The binder covered a patch of β-strands and an adjoining loop on its target, the lysozyme inhibitor LprI N-terminal domain-containing protein. This surface mixed hydrophobic side chains with polar and charged ones. All structures and binding effects described here were predicted by computation, and none was measured.

Target sequence, possibly a single domain of the protein: MKTIVLVLALAASPAAAQQSPAAQQLKVEDMCVKVAKHLLMTDTLHTGVVQSFPELKPPGARLTYSTREGVEKKDMVDTIECQFDQAKAPFGLKRFCLASSCYSAGEKNEENKRRFEEVRTLLEREGL

Starting sequence of the 65-residue minibinder: MTDAEVIELARAIIRRARESGDYEEEEKDYLFRLLHERAGDAASEEIRAEFKELTVELAAAFLRR

In the starting model, the binder's second helix lay against target Val49, Gln51, Phe53, Arg62 and Glu81. Its third helix and the loop after it reached target Phe53, Glu55, Glu81 and Gln83. Each variant was made from the best design so far, the incumbent, and compared with it. Substitutions always refer to the binder.

Variant 1 was p.Phe32Ser/p.Ala59Gln/p.Arg64Lys. Phe32, in the second helix, had rested against target Gln51, Phe53 and Arg62, with a backbone hydrogen bond to Gln51. Ala59, in the third helix, had touched target Phe53, while Arg64, in the terminal loop, had only grazed target Lys57 and Gln83. The combination was predicted to be strongly deleterious. No reliable bound arrangement emerged. Loss of the aromatic ring was a plausible cause, although its effect could not be separated from the other changes.

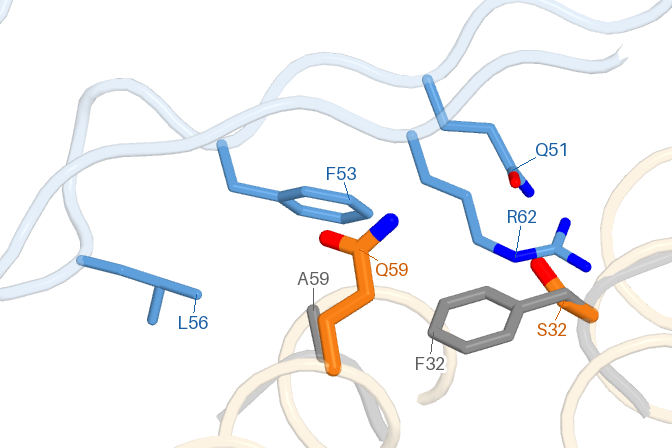
Substitutions p.Phe32Ser/p.Ala59Gln overlaid on the incumbent's pose, with old side chains in gray, new ones in orange, and target Gln51, Phe53, Leu56 and Arg62 in blue. These views use one predicted model apiece and draw its polar contacts as dashes; the discussion ignores those that don't recur across predictions.

Variant 2 carried p.Asp29Pro/p.Phe32Val/p.Leu63Ile. Asp29, a helical turn from Phe32, had formed a salt bridge with target Arg62. Leu63, in the terminal loop, had lain against target Phe53 and Glu81 and made a backbone hydrogen bond to Gln83. This variant came out far behind in the prediction, and could not be placed on the target with confidence. Proline may have disturbed the helix, and valine offers less packing surface than phenylalanine, but no single cause was isolated.

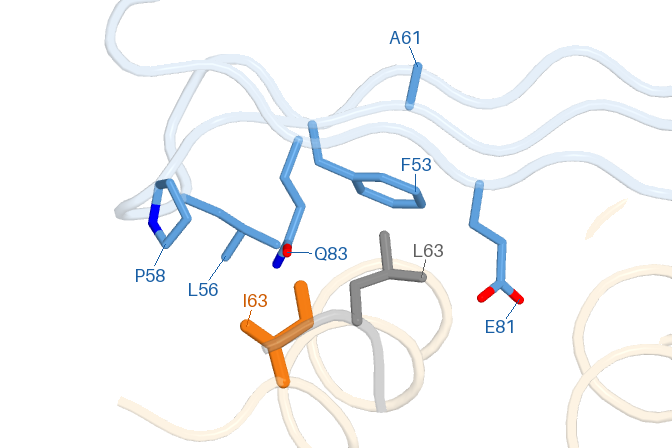
The p.Leu63Ile substitution overlaid on the incumbent's pose, near target Phe53, Ala61, Glu81 and Gln83.

In variant 3, p.Thr55Tyr replaced a third-helix threonine that had touched target Phe53. The substitution was predicted to be highly deleterious, leaving no dependable model of the complex. The space beside the target's ring was probably too tight to hold tyrosine comfortably.

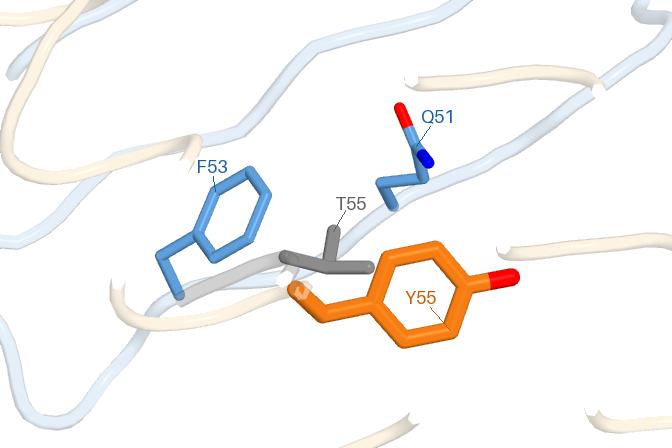
The p.Thr55Tyr substitution beside target Gln51 and Phe53.

Variant 4, p.Val56His/p.Ala59Tyr, enlarged two third-helix residues that had contacted target Glu55 and Phe53, respectively. It came out behind in the prediction. His56 met target Phe53, Glu55 and Leu56 and hydrogen-bonded to Glu55. Tyr59 lay against target Phe53, Leu56 and Gly60, with hydrogen bonds to the backbone of Pro58 and Gly60. Binder Leu63, however, gave up its original interactions and leaned on target Pro58 and Gln83 instead. The added contacts apparently did not repay that rearrangement.

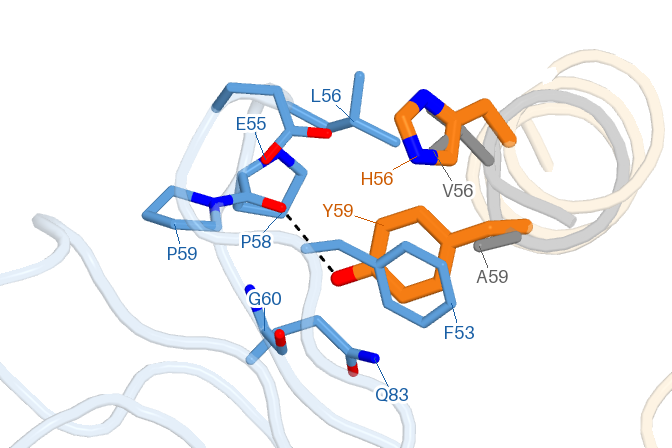
Substitutions p.Val56His/p.Ala59Tyr among target Phe53, Glu55, Leu56, Pro58, Gly60 and Gln83.

Variant 5, p.Asp29Asn, removed a charge that had paired with target Arg62 but also sat close to the like charge of target Glu81. The change was predicted to be neutral. Asn29 hydrogen-bonded to Arg62, while binder Phe32 lost its backbone bond to target Gln51 and binder Glu25 came near Glu81. Weaker attraction and relief of repulsion at position 29 may have roughly cancelled.

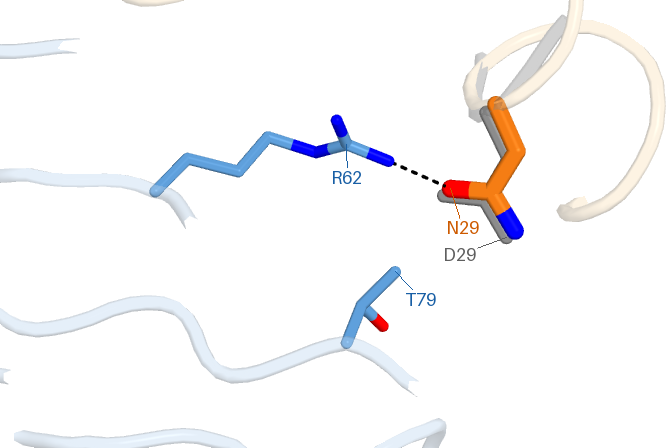
The p.Asp29Asn substitution with target Arg62 and Thr79.

Variant 6 introduced p.Ser44Thr in a binder loop that had no lasting contact with the target. It came out level in the prediction. Threonine stayed clear of the target too, which likely explained why an extra methyl group mattered so little.

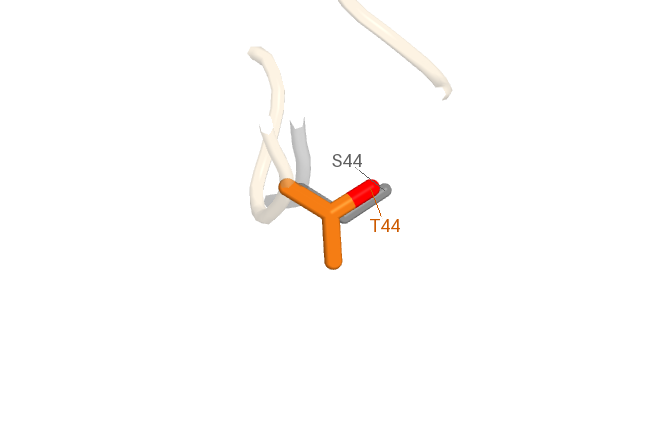
The p.Ser44Thr substitution, with no target residue near enough to draw.

In variant 7, p.Ala59Leu enlarged the small side chain that had rested on target Phe53. The prediction put it far behind, with no trustworthy placement on the target. Alanine probably allowed a close approach that branched leucine obstructed. Size alone was an incomplete explanation, since the larger tyrosine had found room in variant 4, albeit in a design that also lost ground.

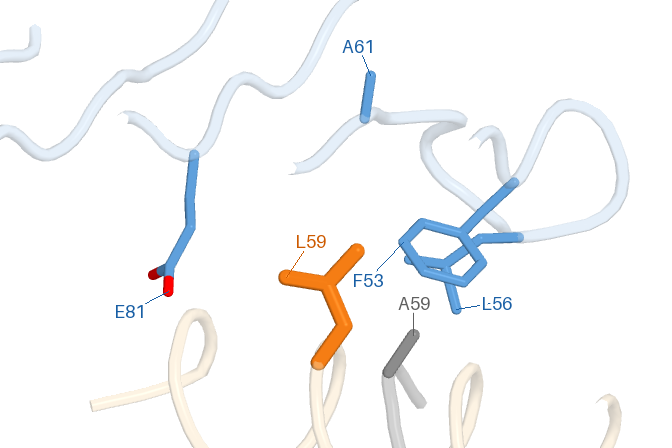
The p.Ala59Leu substitution near target Phe53, Leu56, Ala61 and Glu81.

Variant 8, p.Phe32Trp, widened the ring that had sat against target Gln51, Phe53 and Arg62. A large deleterious effect was predicted, and the binder's position became uncertain. Aromatic character was evidently not enough, which suggested that this site suited the particular shape of phenylalanine.

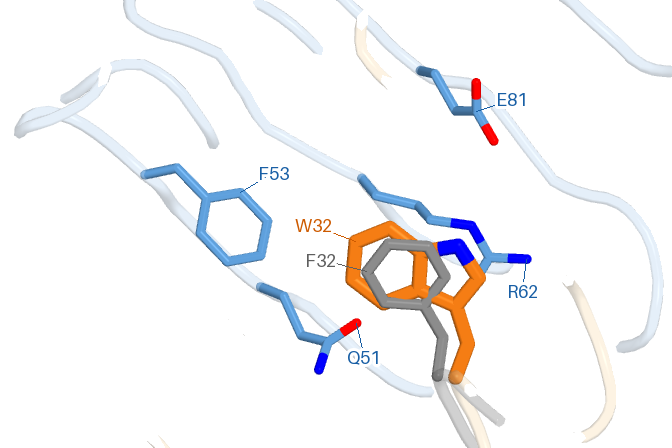
The p.Phe32Trp substitution among target Gln51, Phe53, Arg62 and Glu81.

Variant 9 combined p.Arg33Asp/p.Lys52Arg/p.Leu63Phe. Neither Arg33 in the second helix nor Lys52 in the third had engaged the target consistently, whereas Leu63 had touched target Phe53, Glu81 and Gln83. The set was predicted to be beneficial and replaced the starting design as the incumbent. Asp33 formed a salt bridge with target Arg62. Arg52 formed one with target Glu55 and hydrogen-bonded to the backbone of target Ser52. Phe63 spread across target Phe53, Ala61, Glu81 and Gln83. Better charge pairing and broader packing were both plausible contributors, and the gain could not be assigned to any one substitution.

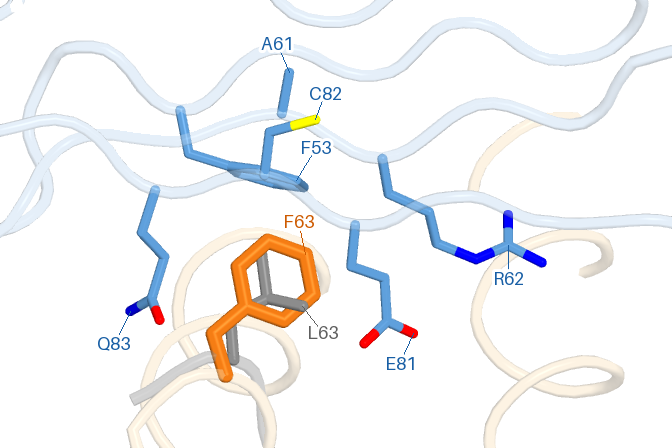
The p.Leu63Phe substitution with target Phe53, Ala61, Arg62, Glu81 and Gln83.

Variant 10 applied p.Ala60Asp to a third-helix residue that had just brushed target Leu56. The predicted effect was neutral, so alanine was kept. Aspartate made fuller contact with Leu56, but a carboxylate presumably had little to gain from a hydrocarbon neighbour.

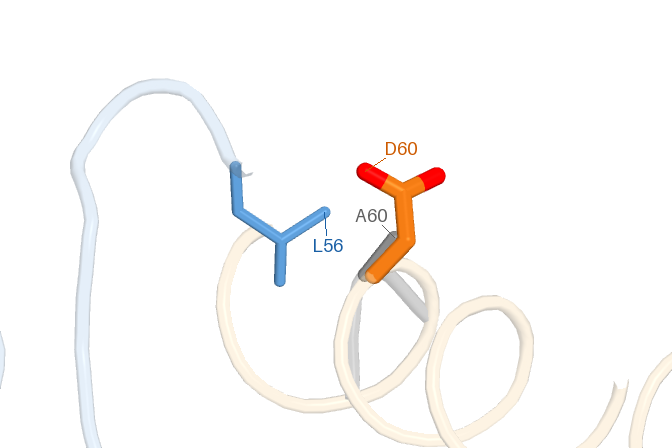
The p.Ala60Asp substitution beside target Leu56.

Variant 11, p.Phe32Trp/p.Asp33Glu, altered both the ring lying on target Gln51, Phe53 and Arg62 and the adjacent acid paired with Arg62. It fell far behind the incumbent in the prediction. Trp32 retained those packing partners but lacked the backbone hydrogen bond to Gln51, and Glu33 made no stable contact. Binder Phe63 gained target Gly60, and binder Asp29 no longer sat near target Glu81. The lost salt bridge may have hurt, although tryptophan alone had already been costly in the starting design.

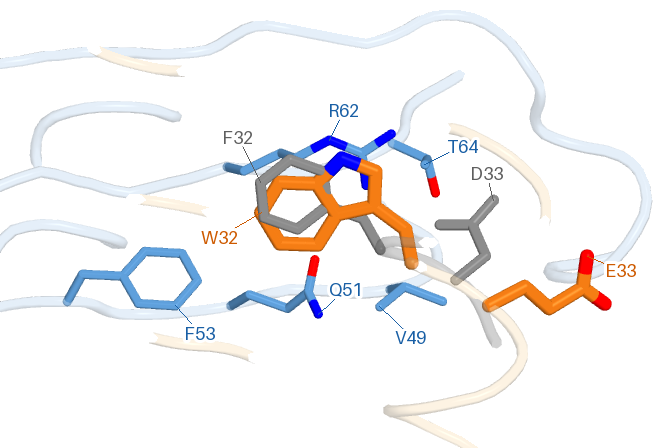
Substitutions p.Phe32Trp/p.Asp33Glu near target Val49, Gln51, Phe53, Arg62 and Thr64.

Variant 12 was p.Tyr23Trp/p.Glu37Phe. Neither Tyr23, in a loop, nor Glu37, in the second helix, had held a contact with the target. The pair came out ahead in the prediction, and both were carried forward. Phe37 settled against target Val49 and Lys74, while Trp23 remained outside the interface. Binder Asp33 also gained contact with Val49, and binder Val56 lost contact with target Leu56. Covering the valine and the hydrocarbon part of the lysine was a likely source of the gain, though an indirect contribution from Trp23 could not be excluded.

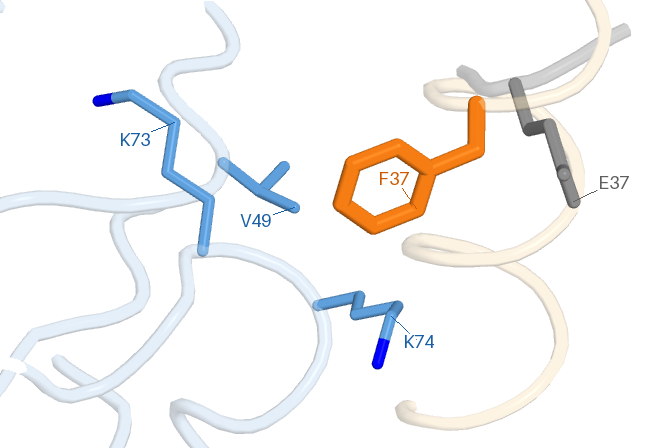
The p.Glu37Phe substitution with target Val49, Lys73 and Lys74.

In variant 13, p.Phe37Tyr/p.Thr55Ser added a hydroxyl to the ring on target Val49 and Lys74 and trimmed the threonine on target Phe53. Together they were predicted to be neutral, and the incumbent stood. Tyr37 kept Val49 but not Lys74, Ser55 only skimmed target Gln51 and Phe53, and binder Phe32 picked up contact with Phe53. Both positions seemed to tolerate these modest changes, unless opposing effects had cancelled.

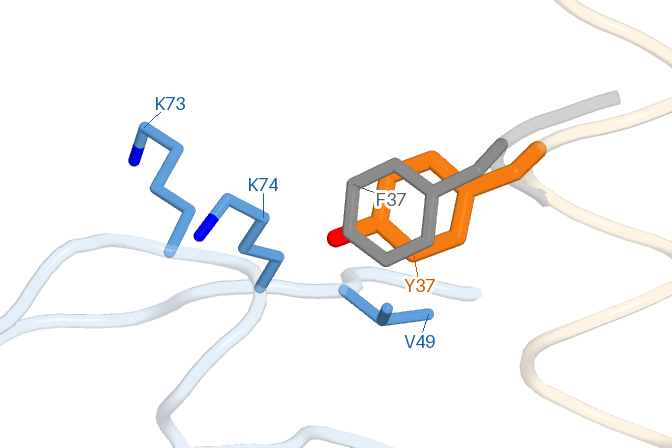
The p.Phe37Tyr substitution with target Val49, Lys73 and Lys74.

Variant 14 carried p.Glu25Asp/p.His36Glu/p.Phe63Ser. In the second helix, Glu25 had been near target Glu81 and His36 had rested on target Val49. Phe63 had covered target Phe53 and Glu81, with a backbone hydrogen bond to Gln83. The result was predicted to be severely deleterious, with no convincing complex. Exchanging two packing rings for an acid and a small polar residue probably weakened both ends of the interface, but their separate costs were unknown.

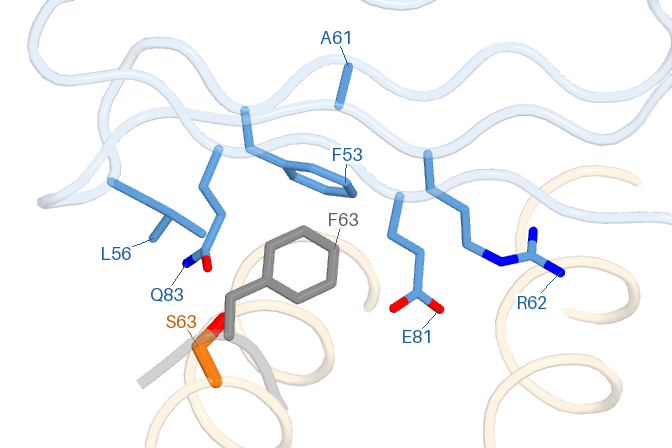
The p.Phe63Ser substitution overlaid on the incumbent's pose, near target Phe53, Ala61, Glu81 and Gln83.

Variant 15, p.Ala60Glu, changed the alanine in glancing contact with target Leu56. It came out neither ahead nor behind in the prediction and was not retained. Glu60 lay against Leu56, while binder Asp33 lost its contact with target Val49. As with aspartate, reaching this leucine appeared to offer little.

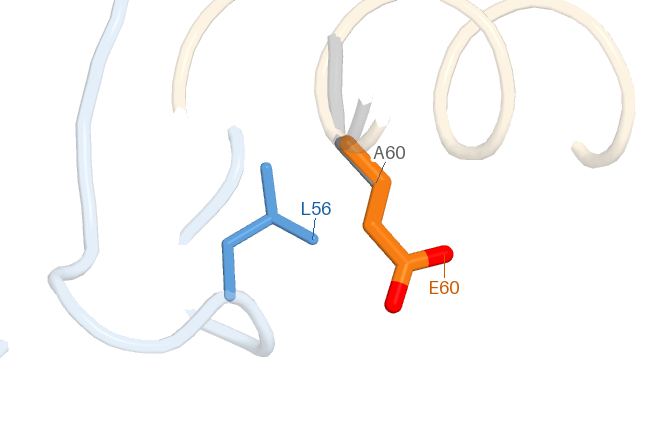
The p.Ala60Glu substitution beside target Leu56.

Variant 16, p.Thr55Ile/p.Ala60Leu, put larger hydrophobic residues where threonine had met target Phe53 and alanine had grazed target Leu56. The pair was predicted to be deleterious. Ile55 contacted target Gln51 and Phe53, and Leu60 contacted Leu56, but binder Val56 came away from target Phe53 and Glu55. Extra bulk from either substitution may have changed how the third helix sat.

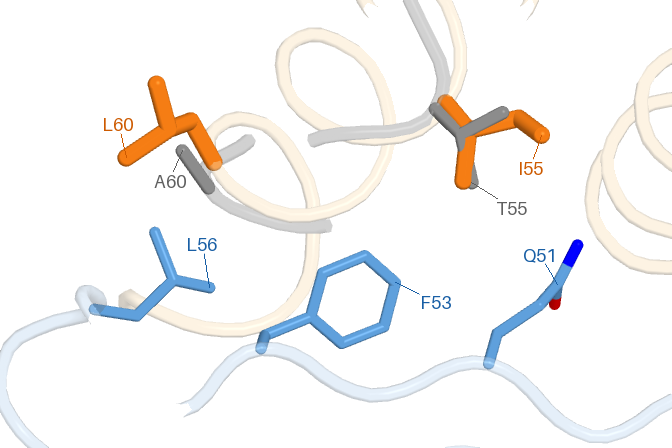
Substitutions p.Thr55Ile/p.Ala60Leu with target Gln51, Phe53 and Leu56.

Variant 17 introduced p.Phe62Val at a third-helix position with no persistent target contact. It came out ahead in the prediction and became the incumbent. Val62 made no persistent contact either, so the interface contacts did not explain the improvement.

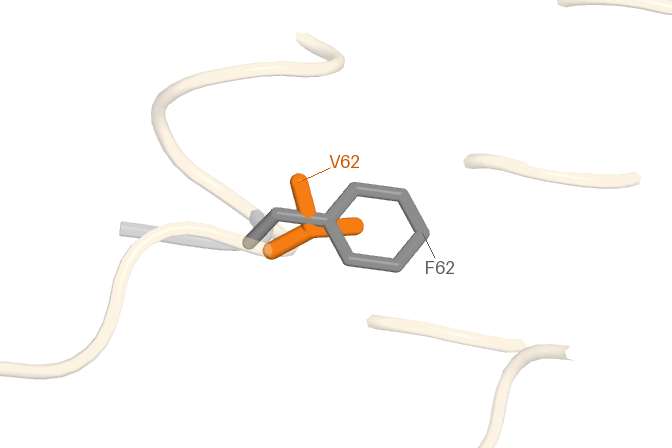
The p.Phe62Val substitution, with no target residue near enough to draw.

Variant 18 repeated p.Thr55Tyr in this newer background, where threonine had touched both target Gln51 and Phe53. It was predicted to be strongly deleterious. A complex was modelled this time, in which Tyr55 kept only Phe53 and binder Phe63 gained target Gly60 and Gln83. The large cost in two backgrounds supported the inference that tyrosine fitted this position poorly.

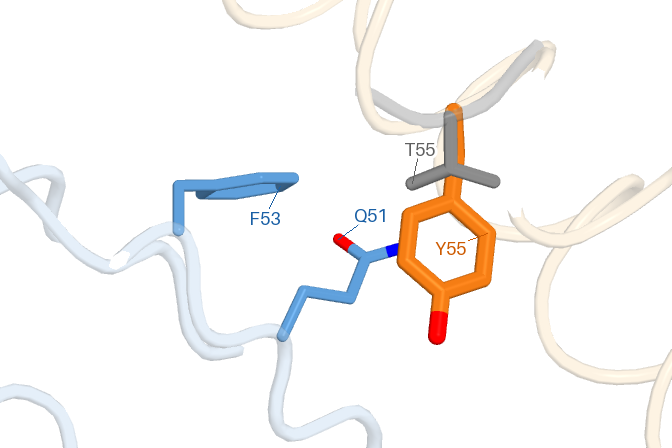
The p.Thr55Tyr substitution next to target Gln51 and Phe53.

In variant 19, p.Phe63Arg replaced the ring that had lain on target Phe53 and Glu81. The variant came out far behind in the prediction and had no reliable bound position. Although arginine could in principle pair with Glu81, the site appeared to depend more on hydrophobic packing.

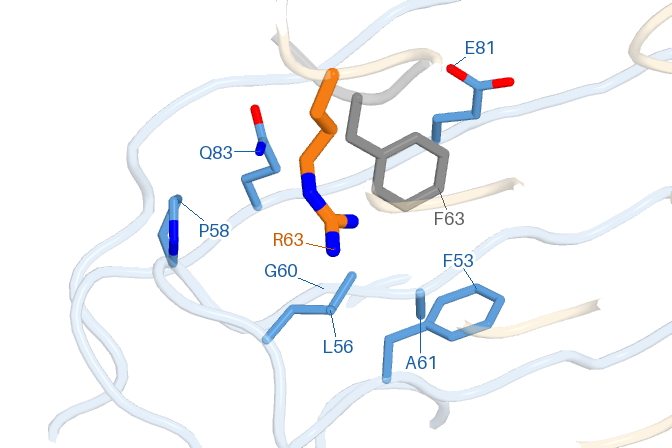
The p.Phe63Arg substitution overlaid on the incumbent's pose, near target Phe53, Leu56, Ala61, Glu81 and Gln83.

The best design overall was variant 17, which differed from the start by p.Tyr23Trp/p.Arg33Asp/p.Glu37Phe/p.Lys52Arg/p.Phe62Val/p.Leu63Phe. It came out far ahead of the starting design in the prediction, and its interface was modelled with confidence.

Its sequence: MTDAEVIELARAIIRRARESGDWEEEEKDYLFDLLHFRAGDAASEEIRAEFRELTVELAAAVFRR

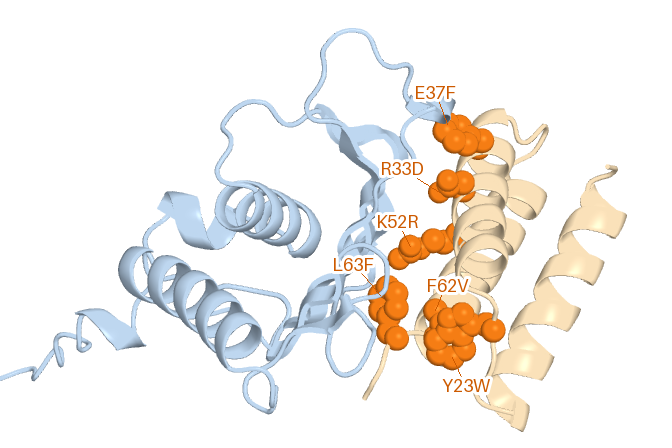
The whole final complex, with the target in pale blue, the binder in pale orange, and side chains that differ from the start as orange spheres.

The predictions favored a binder that fitted closely around target Phe53 and the neighbouring strand surface. That meant phenylalanine at binder position 32, against target Gln51 and Arg62, and compact Thr55, Val56 and Ala59 along the third helix. Position 63 suited a hydrophobic residue, with phenylalanine in the best design. Binder His36 and Phe37 extended the packing to target Val49, and Phe37 also reached target Lys74.

Around this core, the favored design carried complementary charges: binder Lys28 for target Glu81, binder Asp29 and Asp33 for target Arg62, and binder Arg52 for target Glu55. Support for Asp33, Phe37, Arg52 and Phe63 as improvements came from combined substitutions, and Lys28 was never varied. Valine was preferred to phenylalanine at binder position 62 for no evident reason, while asparagine at 29, threonine at 44 and either acid at 60 made little difference.

The clearest things to avoid, each predicted to be costly on its own, were tryptophan at binder position 32, tyrosine at 55, leucine at 59 and arginine at 63. Combinations that shrank Phe32 or Phe63, or enlarged the third-helix residues facing target Phe53, were also disfavored, even when they added contacts.